# Substitutions in a minibinder against an ARMC9 CTLH-like domain-containing protein

The target was the ARMC9 CTLH-like domain-containing protein from Strongyloidea.

Target sequence: MDSPHLFALYKVDKFVADSLSAVDNLDIDTLKSLWDLWKSKVFNSLSGENSRLTIVYETDMYRLYLVKCMENKRMDKCNQFFLKCAAQTQNNPAWTEWFAFPYHPKPEACQAFRKYYSHEWREIFVISLHNFVRVAVQSSPRSHLVQMVELLSEEGESMNSLDRSLGANFAMMNPFEDELMDDFAVIAQ

Starting binder: GGPGRRRVMAVLASNAQEALPLLGPVARRQARPEGPEAKRRRIERIAGQMADAAREDLDELFDRFDPDDPDRARLIEEGAAQVAEQVRELLRAL

Co-folded model of the target and the binder:
Amino acid sequence: MDSPHLFALYKVDKFVADSLSAVDNLDIDTLKSLWDLWKSKVFNSLSGENSRLTIVYETDMYRLYLVKCMENKRMDKCNQFFLKCAAQTQNNPAWTEWFAFPYHPKPEACQAFRKYYSHEWREIFVISLHNFVRVAVQSSPRSHLVQMVELLSEEGESMNSLDRSLGANFAMMNPFEDELMDDFAVIAQ
Amino acid sequence: GGPGRRRVMAVLASNAQEALPLLGPVARRQARPEGPEAKRRRIERIAGQMADAAREDLDELFDRFDPDDPDRARLIEEGAAQVAEQVRELLRAL
């Protein structure tokens, strides 16, 4: 992977895909861990309306999670959610109606819950989330580690250009990908 | 403390996961015919530079998420050392 733009686009696609996969697998630990990391790394640099949008998107993602739990008749997963995410849901008006959601006899007809059952809403939500995350990543400062790699790349390009002008030989190129970093896989595109 | 420290280390790990795969192609483009000692010196230089960057990242992360951690200085040096070792392992495999 040689392009920072392709890596940044891949990262956004992966975050959205991993969030939706965690929802589909009813895996709150993965979903919460992923969102907590991205809030700390990316969304924390946002201000004003974009900071409020982070709260809105996270809330809608967790509500979709609960809806998916009950579509699969997994009230135990809903209970797990409220235990693990209590800091976010307790004393929060956005969540007041949702504590009773697993016990609701017909939630798809209830005003508070019905939009999350809509195929159209779900499609728009994913597109909107992807666009929001893309903007957030573009606004996020790059880590000093990434900046150092970019600096090394710039120094290397200058040295290689000068060496070519002076007839210097270049070392053989070797691809290096997953073998060192099984947990650090970077998928191009 | 505990939760803040875990957040610092999780973000550092994510930053390293982002940066280290980019380093391989950069190092290959810089490589040239060299003896074993010259290669060792180049690896240590790059590992040192990446450790310095890790220290800067960690300093900012601790300021933000765990500013009063009594083990802060030790954890920064340990995190930088871990990044340096990951860099060495990556570059030795080239």

All structures and changes in binding described here were predicted, not measured.

1. The N15L variant's predicted binding fell far below that of the starting design, which remained the template, the best design so far and the basis for the next variant. In the binder's first helix, N15 had hydrogen-bonded to target K41 and rested against target S143. Leucine kept the S143 contact, but its side chain could not form the bond. The binder also moved, separating its R7 from target S40 and its V11 from K41. This wider disturbance may have mattered more than the missing bond itself.

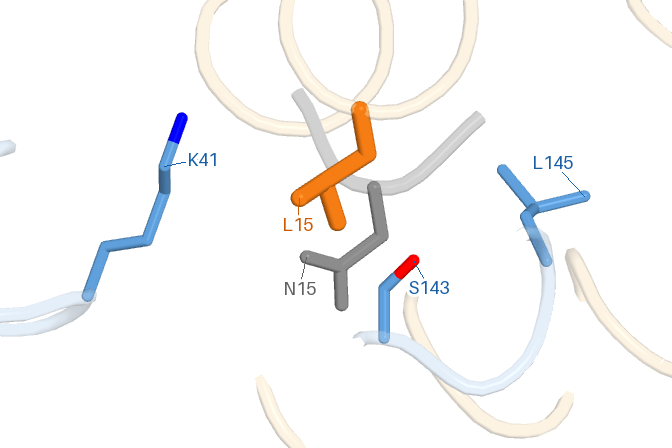
N15L near target K41, S143 and L145, with the old side chain in gray, the new one in orange and target residues in blue. Each close-up shows one of several predicted models, with close polar atoms joined by dashes; the discussion ignores those that don't recur across predictions.

2. What P25A did to predicted binding was strengthen it, and this variant became the template. Neither proline nor alanine at this first-helix position made lasting contact with the target. The binder resettled, however: its L22 reached target V146 and its Q30 hydrogen-bonded to the backbone of target S153, while its V26 left target L152. Proline tends to distort helices, so alanine probably acted indirectly, through helix shape.

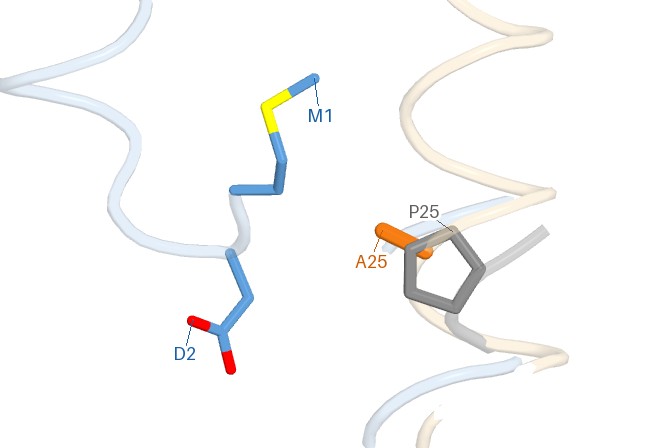
P25A, shown with target M1 and D2.

3. With Q30N, the modelled interaction was essentially undisturbed, and the template was kept. Q30, in the binder's first helix, had bonded to the backbone of target S153 and lain against G156. Asparagine, one methylene shorter, only grazed target L152, G156 and N160. The glutamine's contacts therefore seemed to contribute little.

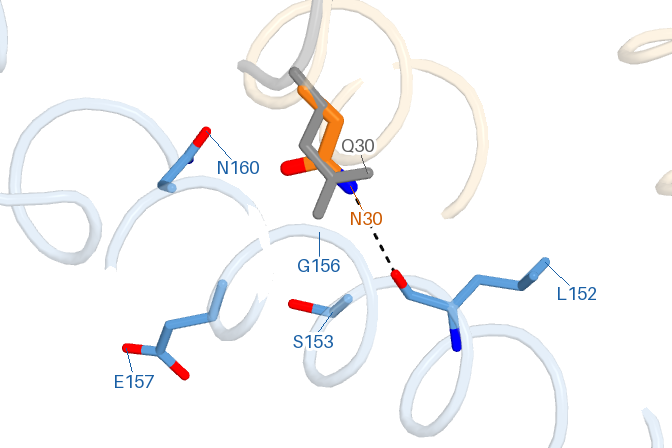
Q30N among target L152, S153, G156 and N160, with the old binder superimposed on the new pose.

4. The sequence containing L12M+A53N was predicted to bind about as tightly as the template, and neither substitution was retained. In the first helix, methionine turned a marginal contact with target L145 into a steady one. In the second, asparagine preserved alanine's contacts with target H144 and L145 and added M148. The binder changed position too, and the added contact brought no evident net benefit.

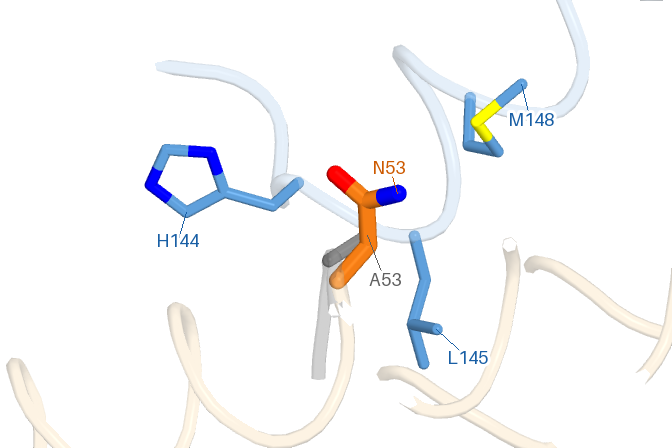
A53N beside target H144, L145 and M148.

5. For F65Y, computed binding held steady, so the template stood. F65, in the binder's second helix, had leaned on target S40. Tyrosine did likewise and also hydrogen-bonded to that residue's backbone, while binder N15 lost its bond to target K41. The gain and loss may have cancelled, or neither may have counted for much. Either way, losing the N15 bond did not have to be as costly as N15L had been.

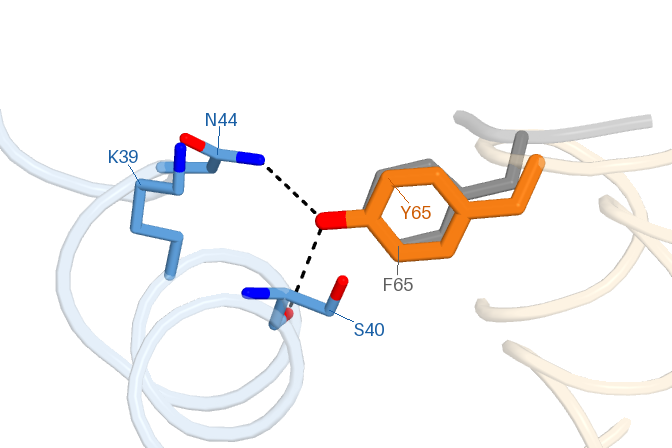
F65Y beside target K39, S40 and N44.

6. The binder bearing D57N underperformed the template in predicted binding and was set aside. D57, in the binder's second helix, had sat against target S143 and H144 and hydrogen-bonded to the backbone of H144 and L145. Asparagine kept only a contact with H144, although binder A53 gained one with target M148. H144 and L145 begin a target helix, where exposed backbone NH groups suit a negatively charged acceptor. Since asparagine is nearly the same size as aspartate, the result pointed to the carboxylate as the useful feature.

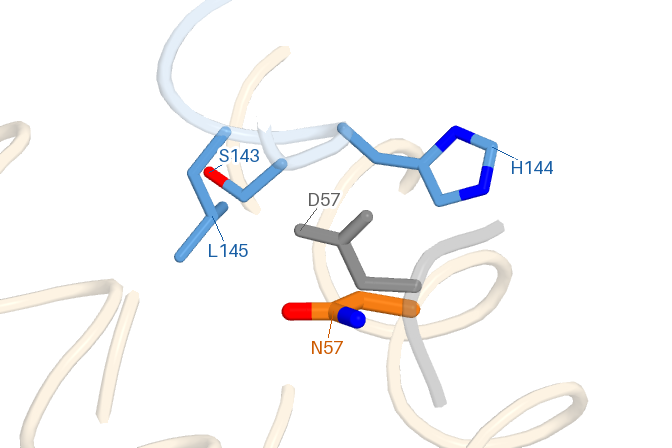
D57N beside target S143, H144 and L145.

7. The L12F+E56K variant's predicted binding surpassed the template's, and both substitutions were carried forward. Phenylalanine in the first helix only brushed target L145, as leucine had. Lysine in the second helix stayed against target H144 but gave up glutamate's hydrogen bond to it. Elsewhere, binder I46 met target L152. That hydrophobic contact may have helped, but the local contacts did not explain the gain, and neither substitution could be credited alone.

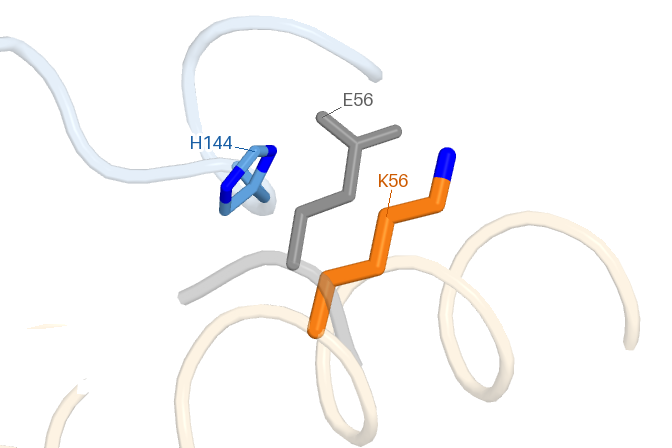
E56K beside target H144.

8. What L23M+R32M did to modelled binding was leave it much as it was, and the template did not change. At position 23 in the first helix, methionine maintained the contact with target V149 and extended to L152. In a binder loop, R32 had formed a hydrogen bond with target N160 and a salt bridge with D163, whereas methionine merely skimmed D163. Those polar links were apparently dispensable, as solvent-exposed ones often are, unless the added packing offset their loss.

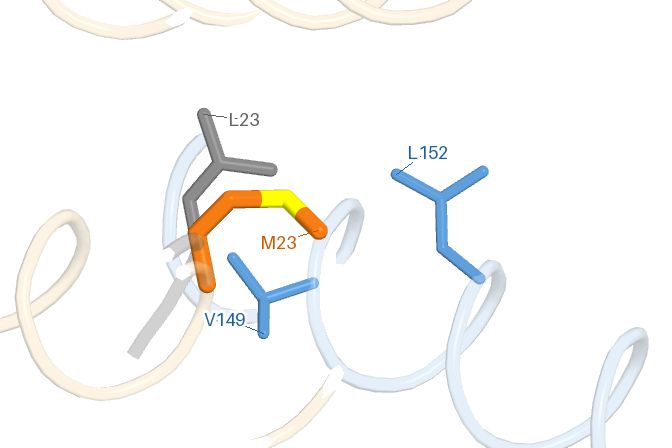
L23M beside target V149 and L152.

9. Due to E18Y+R32N, the predicted interaction was severely undermined, and the pair was discarded. E18, in the binder's first helix, had touched target K11 and V146 and formed a salt bridge with K41. Tyrosine made only glancing contacts, and the asparagine in the loop made no stable ones. The binder moved, and although its M50 reached target L145, its R7 lost the bond to target S40, and its S14 lost both target L37 and the bond to K41. Because replacing R32 had just been tolerated, the likelier cause was a bulky, neutral ring displacing an acid beside the target lysines, though this was not isolated.

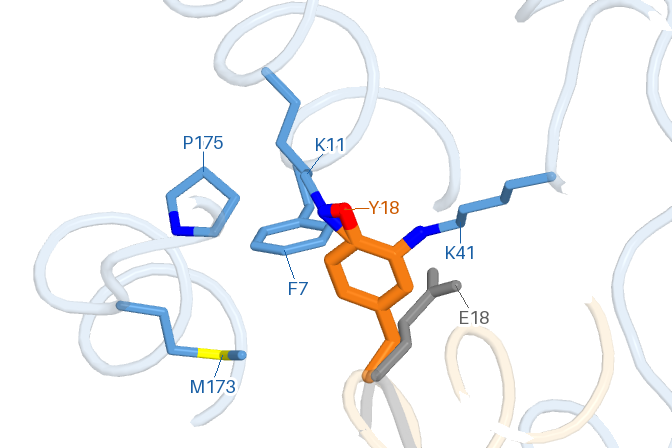
E18Y with target F7, K11, K41 and P175, the old binder overlaid on the new pose.

10. The sequence containing P21A bound with roughly unchanged tightness in the prediction and was not adopted. This first-helix proline had no persistent target contact, and alanine came only faintly into contact with target F184. Binder M50 also picked up target L145. Unlike at position 25, exchanging proline for alanine offered no clear advantage.

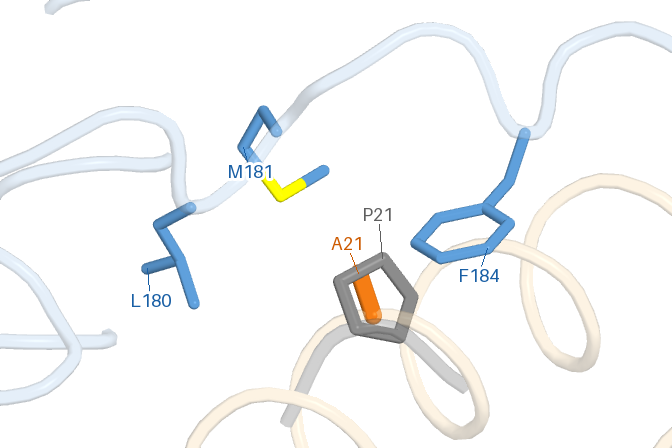
P21A with target L180, M181 and F184, the old binder superimposed on the new pose.

11. For E18D+P21E, predicted binding was higher, and the variant became the template. Both positions lay in the first helix. The shorter aspartate at 18 left target V146 but held the salt bridge to K41, formed one with K11 and rested against F7. Glutamate at 21 also engaged target F7 and paired with K11, where proline had made no steady contact. A cluster of acids facing the target's lysines was a plausible source of the gain, as was a new contact between binder L22 and target V149. The share due to each substitution remained unknown.

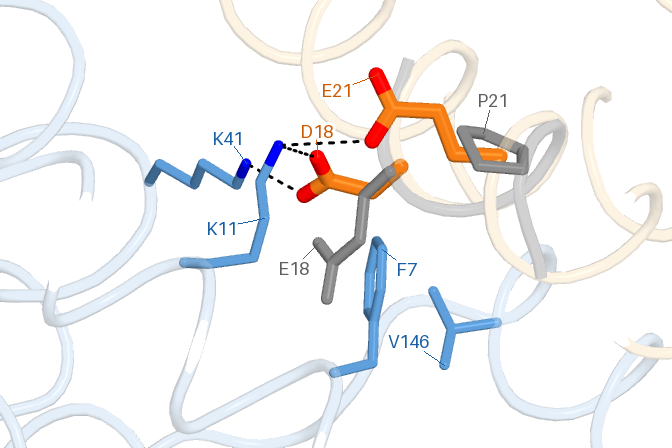
E18D+P21E with target F7, K11, K41 and V146.

12. The binder bearing A19Y+D57E fell short of the template in computed binding and was dropped. In the first helix, binder A19 had fitted against target L145 and V146, and tyrosine exchanged V146 for V149. The longer glutamate at 57 bonded to target S143 and the H144 backbone but no longer to the L145 backbone. Binder S14 also lost its packing against target K41, and new contacts from binder F12, D18 and E60 did not compensate. Crowding at 19, an ill-fitting acid at 57, or both could have been responsible.

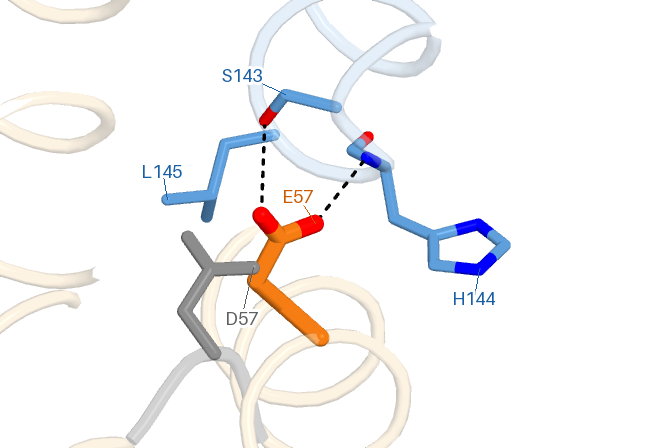
D57E beside target S143, H144 and L145.

13. The D57Y variant's predicted binding was weaker than the template's, so aspartate stayed. Tyrosine covered target S143, H144 and L145 but made none of the backbone hydrogen bonds, and binder E60 lost its bond to H144. Binder F12 and A53 gained contacts with target L145 and M148, respectively. As with D57N, new nonpolar contact seemed a poor replacement for a carboxylate capping the target helix.

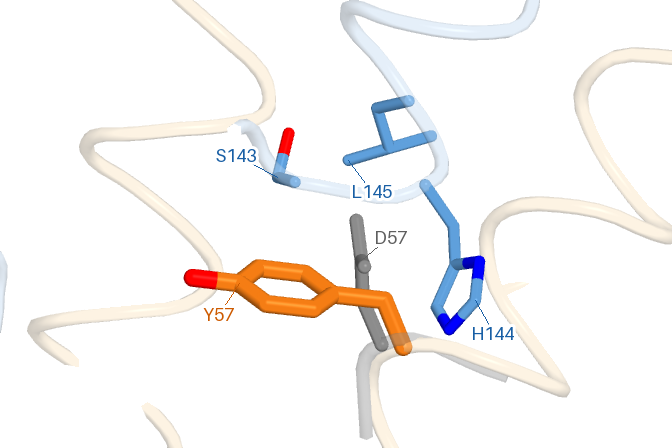
D57Y beside target S143, H144 and L145.

14. The effect of L23A was to leave expected binding about the same, and the template kept its leucine. Alanine still reached target V149 from the first helix as the binder adjusted its position. Binder F12 settled against target L145, and binder R29 hydrogen-bonded to target S3. Together with the earlier methionine variant, this suggested that position 23 accepted nonpolar side chains of different sizes.

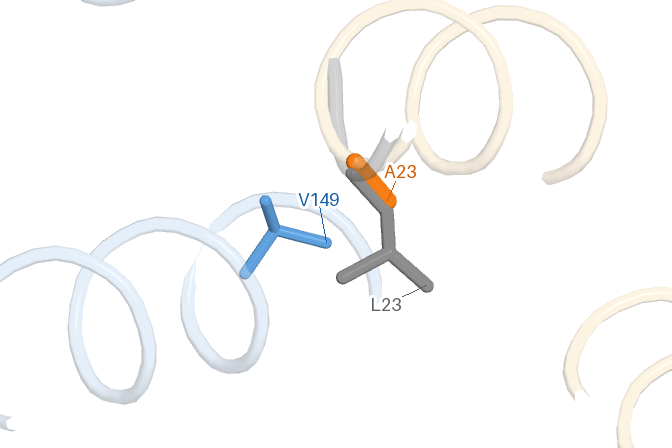
L23A beside target V149, with the old binder overlaid on the new pose.

15. With R7E+A53K, the computed interaction was largely undisturbed, and neither substitution was taken up. Despite the reversed charge, glutamate in the first helix hydrogen-bonded to target S40 as arginine had, and also nestled against it. Lysine in the second helix kept target H144 and L145 and added M148, much as asparagine had done there. Binder A54 and E60 gained contacts with target L145 and H144, respectively. Again, more contact with this patch brought no apparent reward.

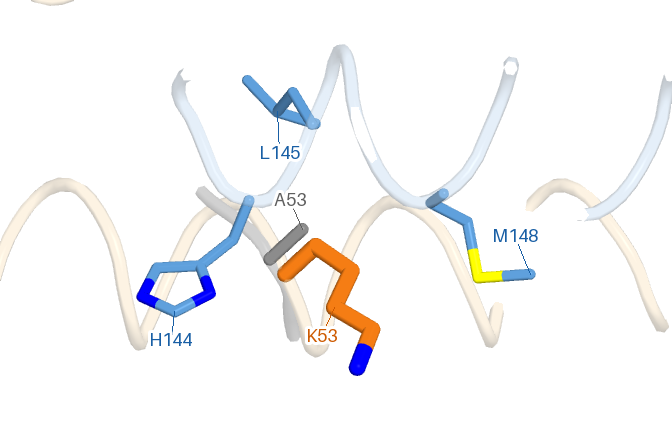
A53K beside target H144, L145 and M148.

16. The sequence containing V11A+R32S was predicted to bind far more loosely than the template and was rejected. V11, in the binder's first helix, had pressed against target S40 and K41, and alanine held neither. The binder shifted, its R7 losing the bond to S40 and its S14 losing packing against target L37 and K41. In this template, binder R32 had only grazed target M159, N160 and D163, so serine's lack of contact gave up little. Loss of the valine was thus the more probable cause, though it was not tested alone.

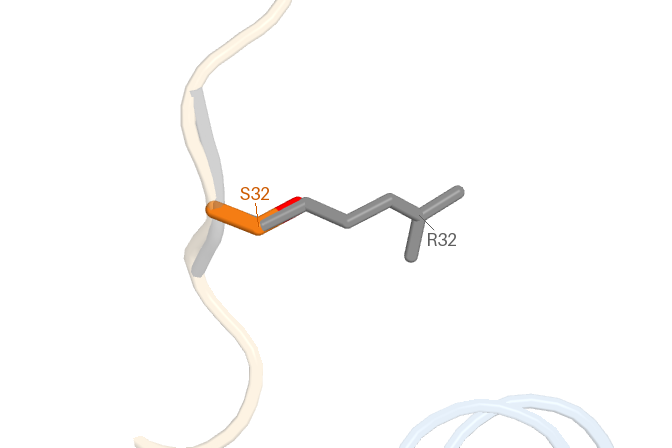
R32S, with the old binder superimposed on the new pose and no target residue near enough to draw.

The best design overall was variant 11, which carried L12F+E18D+P21E+P25A+E56K. It was predicted to bind far better than the starting design, and its interface was modelled with confidence.

Final binder: GGPGRRRVMAVFASNAQDALELLGAVARRQARPEGPEAKRRRIERIAGQMADAARKDLDELFDRFDPDDPDRARLIEEGAAQVAEQVRELLRAL

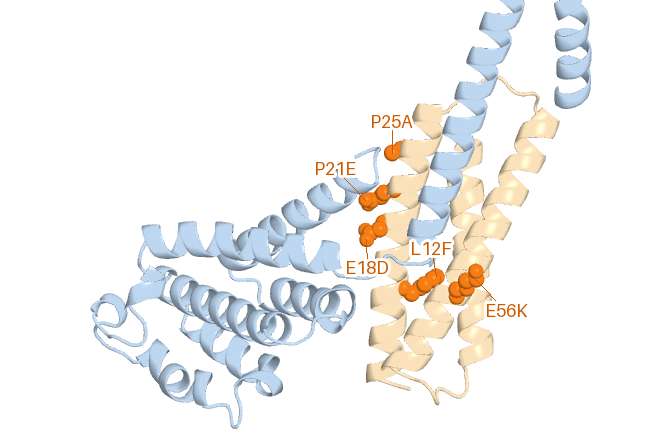
The whole final complex, with the target in pale blue, the binder in pale orange and the side chains that differ from the start as orange spheres.

Against this target, the predictions favored a binder anchored at two polar sites. At the first, acidic binder residues D18 and E21 faced target K11, with D18 also pairing with K41, while binder V11 and S14 fitted against the target surface formed by L37, S40 and K41. At the second, binder D57 capped the target helix at H144 and L145. A short carboxylate seemed to suit it best, since every variant replacing that aspartate fared worse.

Alongside these sites, nonpolar binder residues A19, L22, L23, I46, M50 and A53 covered target L145, V146, M148, V149 and L152, although enlarging 23 or 53 brought no evident gain. The predictions also favored alanine over proline at binder position 25, and F12 with K56 as a pair. Binder positions 7, 23, 30, 53 and 65 tolerated the changes tried.

The predictions argued against leucine at binder position 15 and, on the less direct evidence of paired substitutions, against tyrosine at 18 or 19 and alanine at 11. The largest predicted losses all came with a displaced binder and broken contacts around target S40 and K41, making that the region they most favored preserving.